The starting design is a 122-residue nanobody that sits against the HicB-like antitoxin of a bacterial toxin-antitoxin system, making contact mainly through CDR3, with help from CDR1.

The target sequence is MKKGLNKLSYTVVFAAAEEGGYTATVPALPGCISEGDTFEQAKKNIAEAIGLYLEVTKPKDRASGLADFVIAPVSVSA

The starting nanobody is QVQLQESGGGSVQAGGSLKLSCAASGRPISLFIVGWFRQAPGQDREFVATIRRDGGTDYADSVKGRFTISRDNAKNTGYLQMNSLKPEDTAVYYCAAGVGNGSDEEDYYLYWGQGTQVTVSS

Predicted structure:
């Protein structure tokens, strides 16, 4: 028996809101955005949004793969 | 891909009512969050209302109690019932559809209609 299931992973950026909760964005999927009152809620909500995004969009409407993104701090003198 | 078309705009006197429609084609509207935004001449587009897939709603403070967002999944159409209209409600109204869980920000919406004019005279 062959396990042919594909498991897709997307980098998600969680930004904490001042009032609590998180906004979740997906760099590889422009316009795929969700939020939640807690981190766990935001994570659950963005997973649902990603699934729908992939269902309603075409591959050409998405950014290139996960390896194309780097998130890093940059120090500046102020 | 989904296409959205607004209708139901027009001119009305202050205190009147209008019901806007947002007809979806290509995909079931039930898959999306639905939002309404509006833009007066020379101003930024502003949030009006949103309805989530589970039916929960949110409204801009300026329209709370006067506007009601809804949808009819069988007709594949979203609605915005606007009561007690004021001259300040004059704008082009846009419906929008997104994949997230509802928001008052434009970035959450992937698909947009072309807009329908609402004019409220005093």

Numbering is sequential along each chain rather than by an antibody scheme. The structures and changes in binding described here are predictions, not measurements.

In CDR3, Val99 rests against the target's Cys32, Leu52 and Tyr53, and Leu110 against its Gly31 and Tyr53. Asn101 and Tyr108 lie along the target strand running from Ile33 to Glu35. CDR1 covers the target helix around Leu52 and Val56, and the binder's Gln1 and Tyr111 hydrogen-bond to the backbone of that valine.

Trial 1 makes the substitutions Arg27His and Tyr108Phe. Arg27 hydrogen-bonds to the backbone of the target's Glu55, and Tyr108 lies against its Ile33 and Ser34. The pair likely favors complex formation and is carried forward. His27 trades the hydrogen bond for contact with the target's Val56, while Phe108 extends its reach to Thr23 and Glu35. Closer packing may outweigh the lost bond, though either substitution could be responsible.

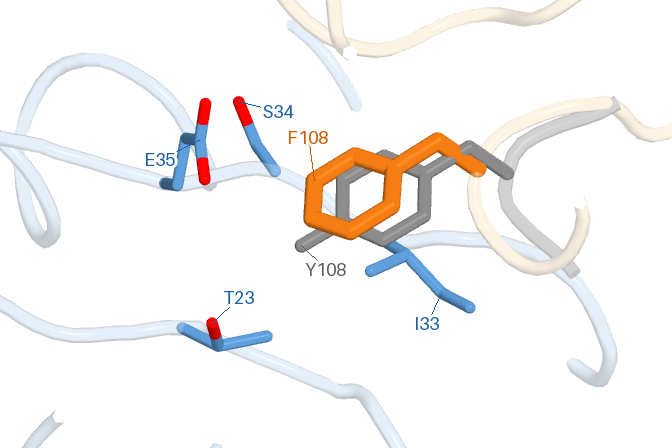
Tyr108Phe beside Thr23, Ile33, Ser34 and Glu35, with the old side chain gray, the new one orange and the target's residues blue. Each close-up shows one of several predicted models, with close polar atoms joined by dashes; the text goes by what most predictions agree on, which may be fewer bonds.

Trial 2 combines Asn101Asp, Gly102Tyr, Asp107Leu and Leu110Met. Asn101 hydrogen-bonds to the target's Ser34 and Glu35, Gly102 and Asp107 graze the same strand, and Leu110 meets Tyr53. In this variant, the binder's predicted hold is weaker, and it is set aside. Asp101 gains a hydrogen bond to the target's Asn45 but loses its backbone bond to Ser34, while the other contacts change little. A negative charge near the target's Glu35 may be part of the cost.

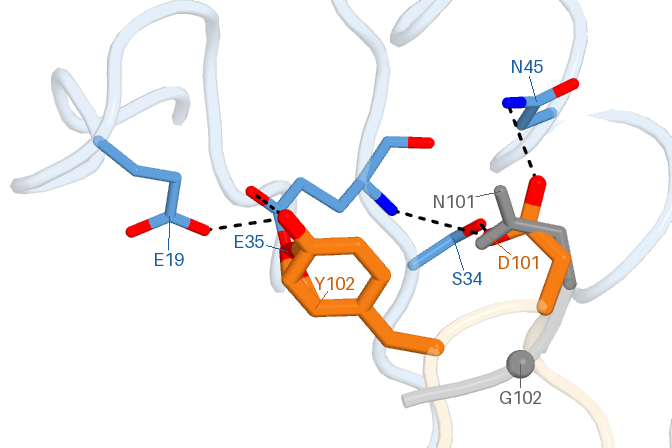
Asn101Asp and Gly102Tyr with the target's Glu19, Ser34, Glu35 and Asn45.

Trial 3 tries His27Arg and Phe108Tyr with Arg52Lys and Gly56Ser in CDR2. His27 touches the target's Val56 and Phe108 spans its strand surface, while neither CDR2 residue makes lasting contact. The set is predicted to impair binding and is dropped. Arg27 regains its bond to the target's Glu55, and Tyr108 bonds to Glu35 but leaves Thr23 and Ser34. As in trial 1, packing seems worth more here than added hydrogen bonds, although the CDR2 substitutions could contribute.

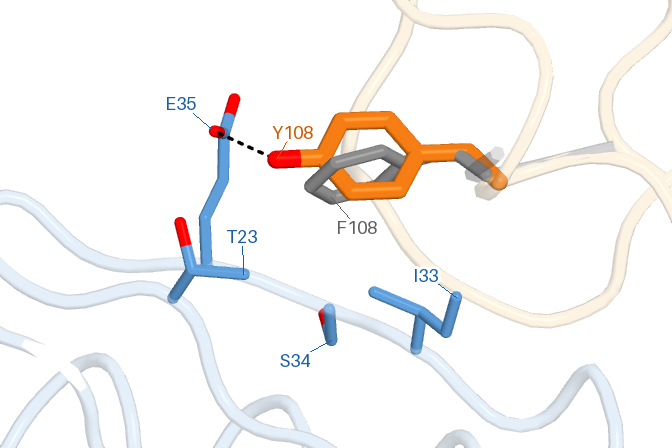
Phe108Tyr with the target's Thr23, Ile33, Ser34 and Glu35.

Trial 4 pairs Leu31Asp with Tyr111Phe. Leu31 contacts the target's Leu52, and Tyr111 now only brushes Val56 and Thr57. Together they likely favor complex formation, and both are kept. Asp31 still touches the target's Leu52, and Phe111 settles against Val56. His27 adds contact with the target's Glu55 and Phe32 with Leu52, while Gln1 loses its backbone bond. A snugger fit over the helix is a plausible explanation.

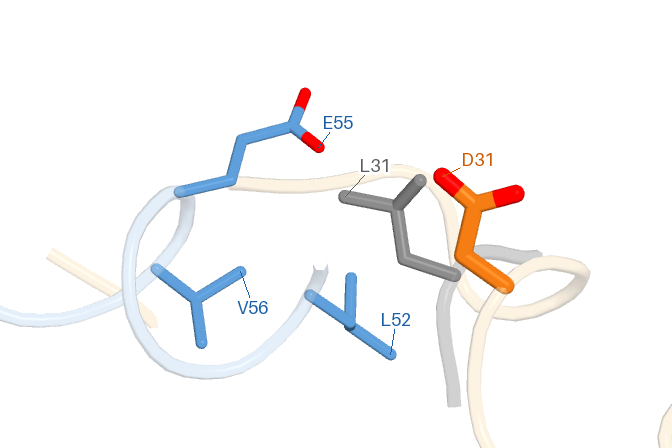
Leu31Asp with the target's Leu52, Glu55 and Val56.

Trial 5 makes Asp31Tyr and Leu110Glu, replacing residues that touch the target's Leu52 and Tyr53, respectively. The modelled hold is far weaker than that of the best design so far. No reliable arrangement of the complex emerges, so there are no new contacts to read. Burying a carboxylate where leucine meets an aromatic ring could be costly.

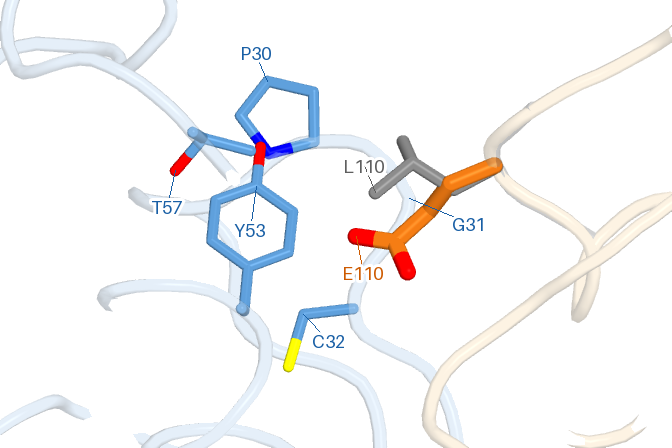
Leu110Glu, laid onto the earlier design's pose, with the target's Pro30, Gly31, Cys32, Tyr53 and Thr57.

Trial 6 tries Gly102Gln and Asp107Asn, where the old residues just skim the target's Glu35 and Ile33. The pair hardly moves predicted binding and is not adopted. Asn107 makes fuller contact with the target's Ile33, and Gln102 stays peripheral. Both positions appear tolerant of polar replacements.

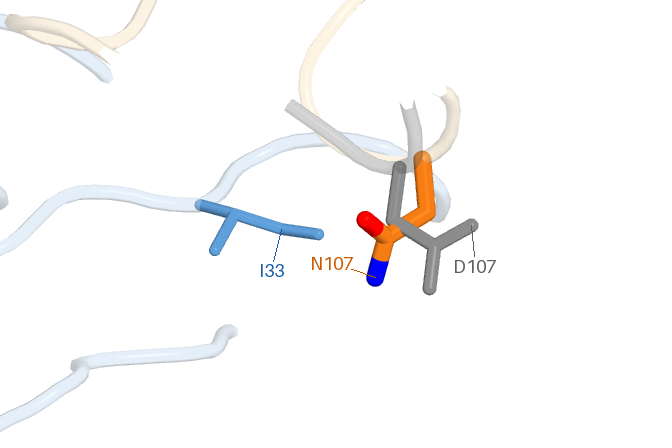
Asp107Asn beside the target's Ile33.

Trial 7 combines His27Arg, Val99Leu, Gly100Asn and Asn101Pro. His27 lies on the target helix, Val99 nestles among its Cys32, Ala49, Leu52 and Tyr53, Gly100 passes lightly by Ile33, Ser34 and Ala49, and Asn101 bonds to the strand. The set likely disfavors complex formation strongly, and the binder cannot be placed with confidence. Larger side chains may crowd the center of the site, and proline removes both a polar side chain and a backbone NH.

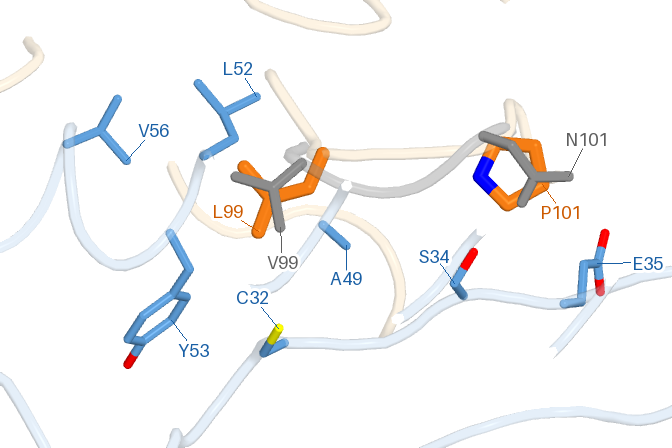
Val99Leu and Asn101Pro with the target's Cys32, Ser34, Glu35, Ala49, Leu52, Tyr53 and Val56.

Trial 8 pairs Gly100Thr with Leu110Trp. The glycine lies between the target's strand and helix, and the leucine against its Tyr53. The predicted hold is much weaker. Thr100 touches the target's Leu52, and Trp110 bonds to the Gly31 backbone and spreads over Ala49, Leu52, Tyr53 and Val56. However, Val99 loses the target's Cys32, Leu52 and Tyr53, and Asp31 comes near the like-charged Glu55. The added bulk seems to unseat the valine, so new contacts come at the expense of central ones.

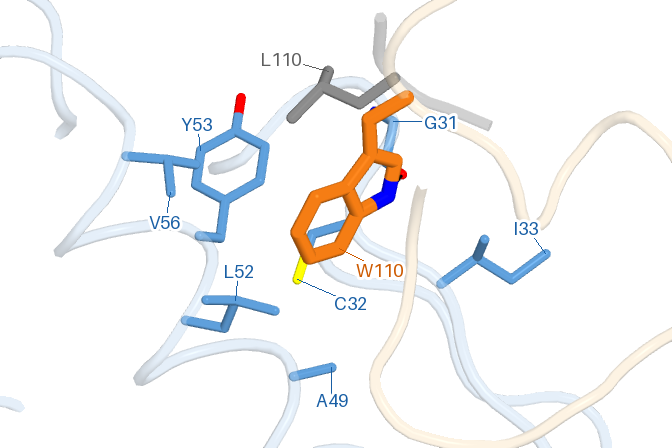
Leu110Trp with the target's Gly31, Cys32, Ile33, Ala49, Leu52, Tyr53 and Val56.

Trial 9 makes Asp58Ser, Asn101Thr, Gly102Ala and Asp107Arg. Asp58 has no persistent contact, Asn101 bonds to the target's Ser34 and Glu35, and Gly102 and Asp107 graze Glu35 and Ile33. The combination is predicted to improve binding and becomes the best design so far. Thr101 keeps the bond to the target's Glu35 backbone and fits against Ser34 and Asn45. Arg107 leans on the target's Ile33, while Ser58 and Ala102 make no steady contact. Shedding negative charge may help near an acidic target surface, but no substitution can be singled out.

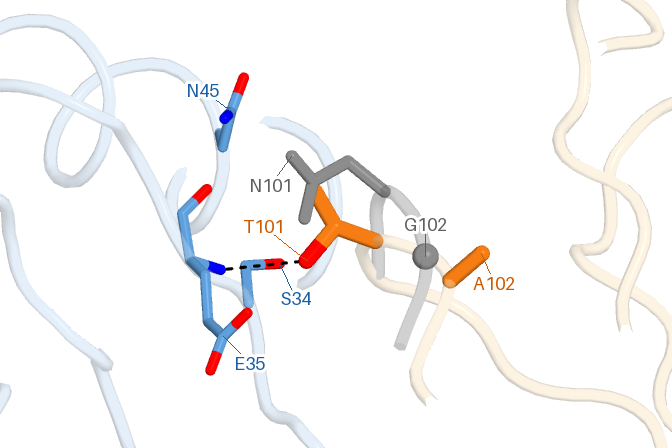
Asn101Thr and Gly102Ala with the target's Ser34, Glu35 and Asn45.

Trial 10 tries Thr101Ile and Leu110Phe. Thr101 bonds to the target's Glu35 backbone, and Leu110 contacts its Tyr53. The pair likely disfavors complex formation by a wide margin. Ile101 touches the target's Glu35 and Asn45 without that bond, and Phe110 reaches Thr57 as well as Tyr53. Losing the threonine hydroxyl may matter, as may the ring's bulk.

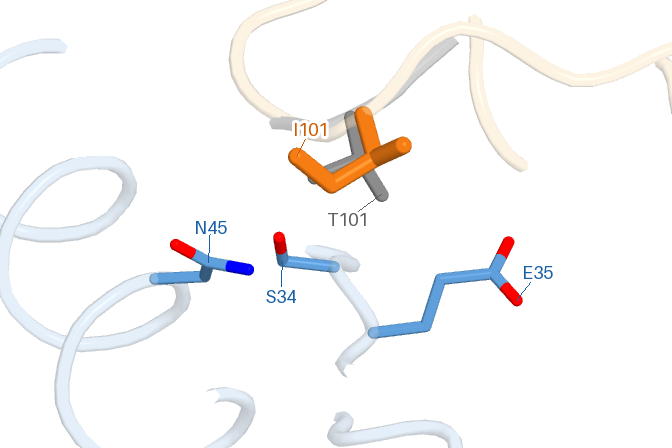
Thr101Ile with the target's Ser34, Glu35 and Asn45.

Trial 11 pairs Phe32Val with Gly100Leu. Phe32 covers the target's Leu52 and Val56, and Gly100 skirts its Ile33, Ser34 and Ala49. The computed hold is far weaker, with no dependable binding geometry. Valine probably covers less of the helix, while leucine may not fit where glycine does.

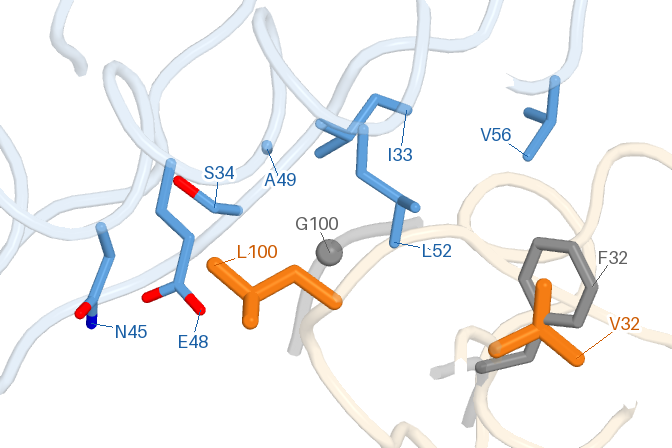
Gly100Leu and Phe32Val with the target's Ile33, Ser34, Asn45, Glu48, Ala49, Leu52 and Val56.

Trial 12 makes Gly100Asp and Arg107Met, both at positions beside the target's Ile33. The pair is predicted to impair binding severely and leaves the binder's placement uncertain. Position 107 has accommodated varied side chains, so suspicion falls mainly on the loss of glycine.

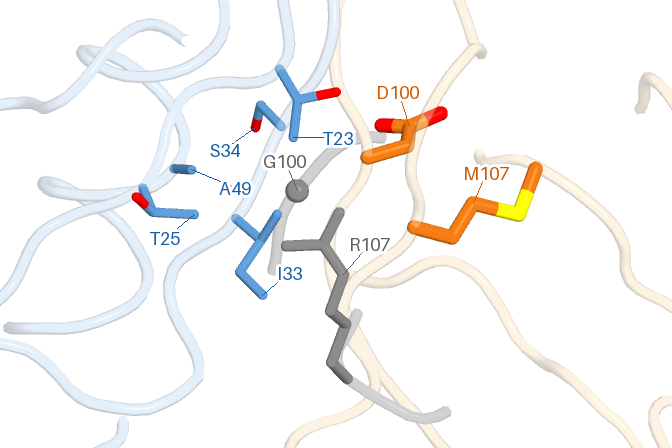
Arg107Met and Gly100Asp, laid onto the earlier design's pose, with the target's Thr23, Thr25, Ile33, Ser34 and Ala49.

Trial 13 combines His27Val, Val99Thr, Gly100Gln and Thr101Phe. His27 touches the target's Leu52 and Val56, while the CDR3 residues run from its hydrophobic patch to its strand. The set likely disfavors complex formation heavily, and no convincing complex is modelled. It puts a hydroxyl into a largely nonpolar spot and removes one from a polar spot, which may compound the loss of glycine.

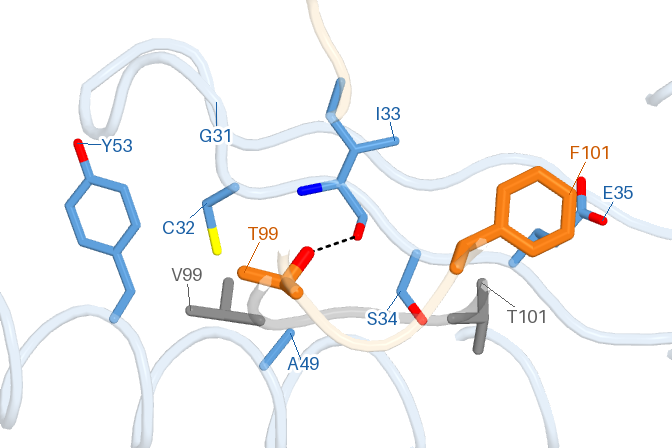
Val99Thr and Thr101Phe with the target's Gly31, Cys32, Ile33, Ser34, Glu35, Ala49 and Tyr53.

Trial 14 tries Asp31Phe, Gly100Glu, Phe108Ile and Leu110Thr. Asp31 and Leu110 touch the target's Leu52 and Tyr53, and Gly100 and Phe108 adjoin its strand. The predicted hold is much weaker, and the binder's orientation is unresolved. Smaller side chains at 108 and 110 may give up packing while glutamate crowds position 100.

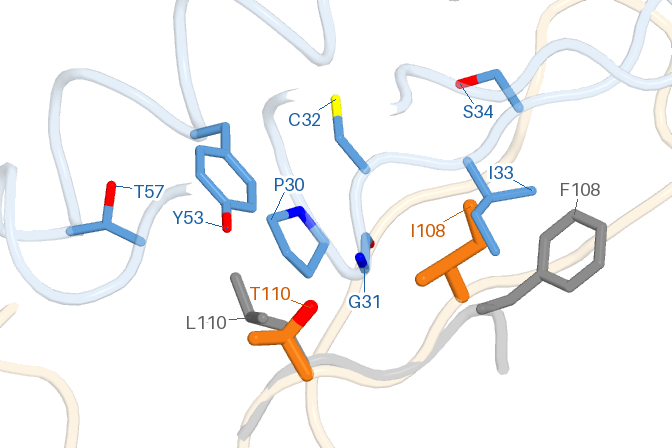
Phe108Ile and Leu110Thr, laid onto the earlier design's pose, with the target's Pro30, Gly31, Cys32, Ile33, Ser34, Tyr53 and Thr57.

Trial 15 pairs Asp31Asn with Gly100Asp, next to the target's Leu52 and Ala49, respectively. This is predicted to impair binding greatly, again without a trustworthy structure. Since Asp31Asn is conservative and trial 12 shares Gly100Asp, the glycine substitution is the likelier cause. The loop may need glycine's small size or its backbone freedom.

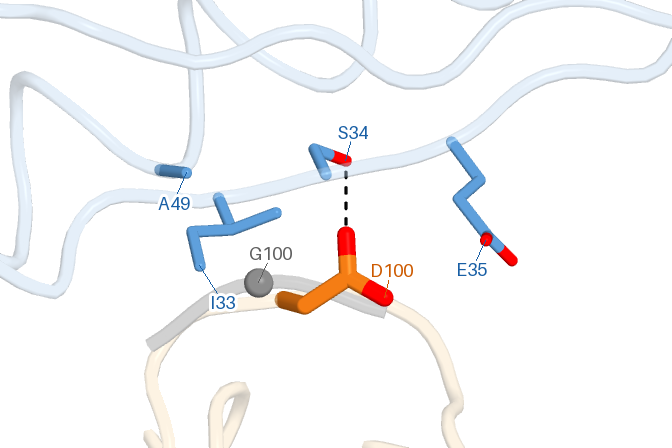
Gly100Asp with the target's Ile33, Ser34, Glu35 and Ala49.

Trial 16 makes His27Phe, Asp31Tyr, Arg107Lys and Leu110Ala. The CDR1 residues touch the target's Leu52, His27 also meets Val56, and Arg107 and Leu110 contact Ile33 and Tyr53. The set likely disfavors complex formation sharply. Tyr31 and Lys107 keep their partners, but Phe27 retains only the target's Val56, and Ala110 touches Gly31 instead of Tyr53. Phe111 gains the target's Thr57, while Val2 loses Val56 and Thr101 loses Ser34. Alanine may be too short to stand in for leucine.

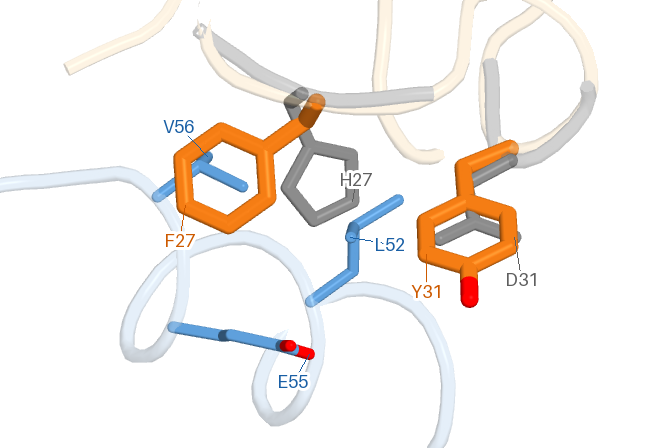
His27Phe and Asp31Tyr with the target's Leu52, Glu55 and Val56.

Trial 17 pairs Asp31Phe with Phe108Ile. Asp31 touches the target's Leu52, and Phe108 covers its Ile33, Ser34 and Glu35. The modelled hold is far weaker. Ile108 keeps only the target's Ile33. Phe31 still touches the target's Leu52, but His27 and Phe32 lose it, Val2 loses Val56, and Leu110 picks up Gly31. The new ring may displace its CDR1 neighbors while isoleucine leaves the strand less covered.

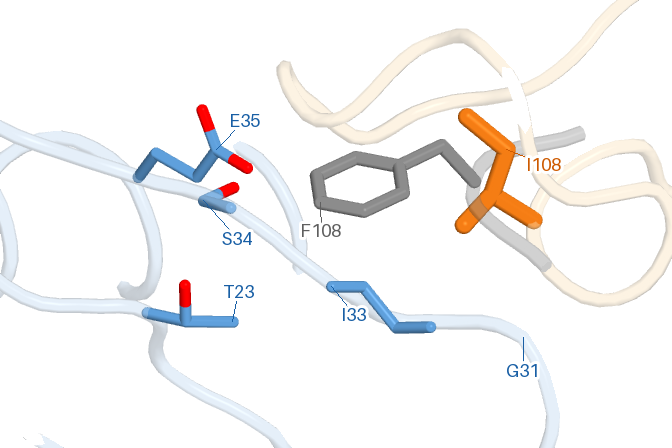
Phe108Ile with the target's Thr23, Gly31, Ile33, Ser34 and Glu35.

Trial 18 combines His27Phe, Val99Thr, Gly100Ser and Phe108Ile. His27 and Val99 contact the target helix, and Gly100 and Phe108 border its strand. The set is predicted to impair binding badly and yields no credible docking. Even serine may be too much at position 100, but the other substitutions prevent a firm conclusion.

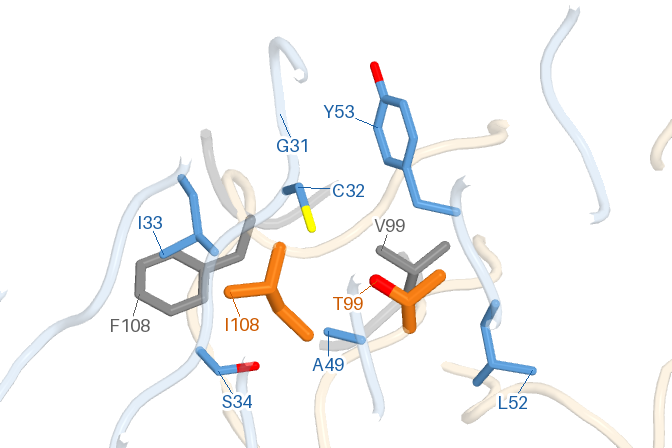
Val99Thr and Phe108Ile with the target's Gly31, Cys32, Ile33, Ser34, Ala49, Leu52 and Tyr53.

The best design overall comes from trial 9 and carries Arg27His, Leu31Asp, Asp58Ser, Asn101Thr, Gly102Ala, Asp107Arg, Tyr108Phe and Tyr111Phe. It is predicted to bind far better than the start, with a confidently modelled interface, although its Glu105 sits near the target's like-charged Glu35.

Its sequence is QVQLQESGGGSVQAGGSLKLSCAASGHPISDFIVGWFRQAPGQDREFVATIRRDGGTSYADSVKGRFTISRDNAKNTGYLQMNSLKPEDTAVYYCAAGVGTASDEERFYLFWGQGTQVTVSS

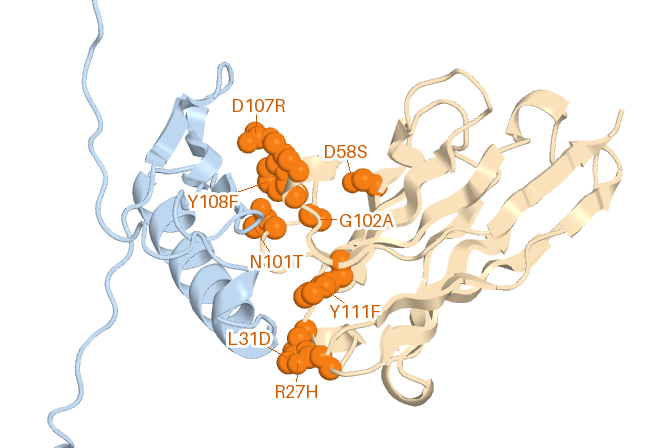
The whole final complex, with the target pale blue, the binder pale orange and side chains that differ from the start as orange spheres.

The predictions favor a binder that fits closely over the target's hydrophobic helix face and the neighboring strand. At the center, they favor a compact, nonpolar Val99 among the target's Cys32, Ala49, Leu52 and Tyr53, glycine at 100, and leucine at 110 against Tyr53. Along the strand, they favor a small, uncharged polar residue at 101 that bonds to the target's Glu35 backbone, and a phenyl ring at 108. His27, Phe32 and Phe111 cover the target's Leu52 and Val56 between them, while positions 102 and 107 appear more forgiving.

The things to avoid are any side chain at 100, aromatic bulk at 31, a shrunken side chain at 108, and departures from valine at 99 or leucine at 110. Every such variant is predicted to bind worse, but each carries other substitutions too, so these preferences are inferred from recurring patterns.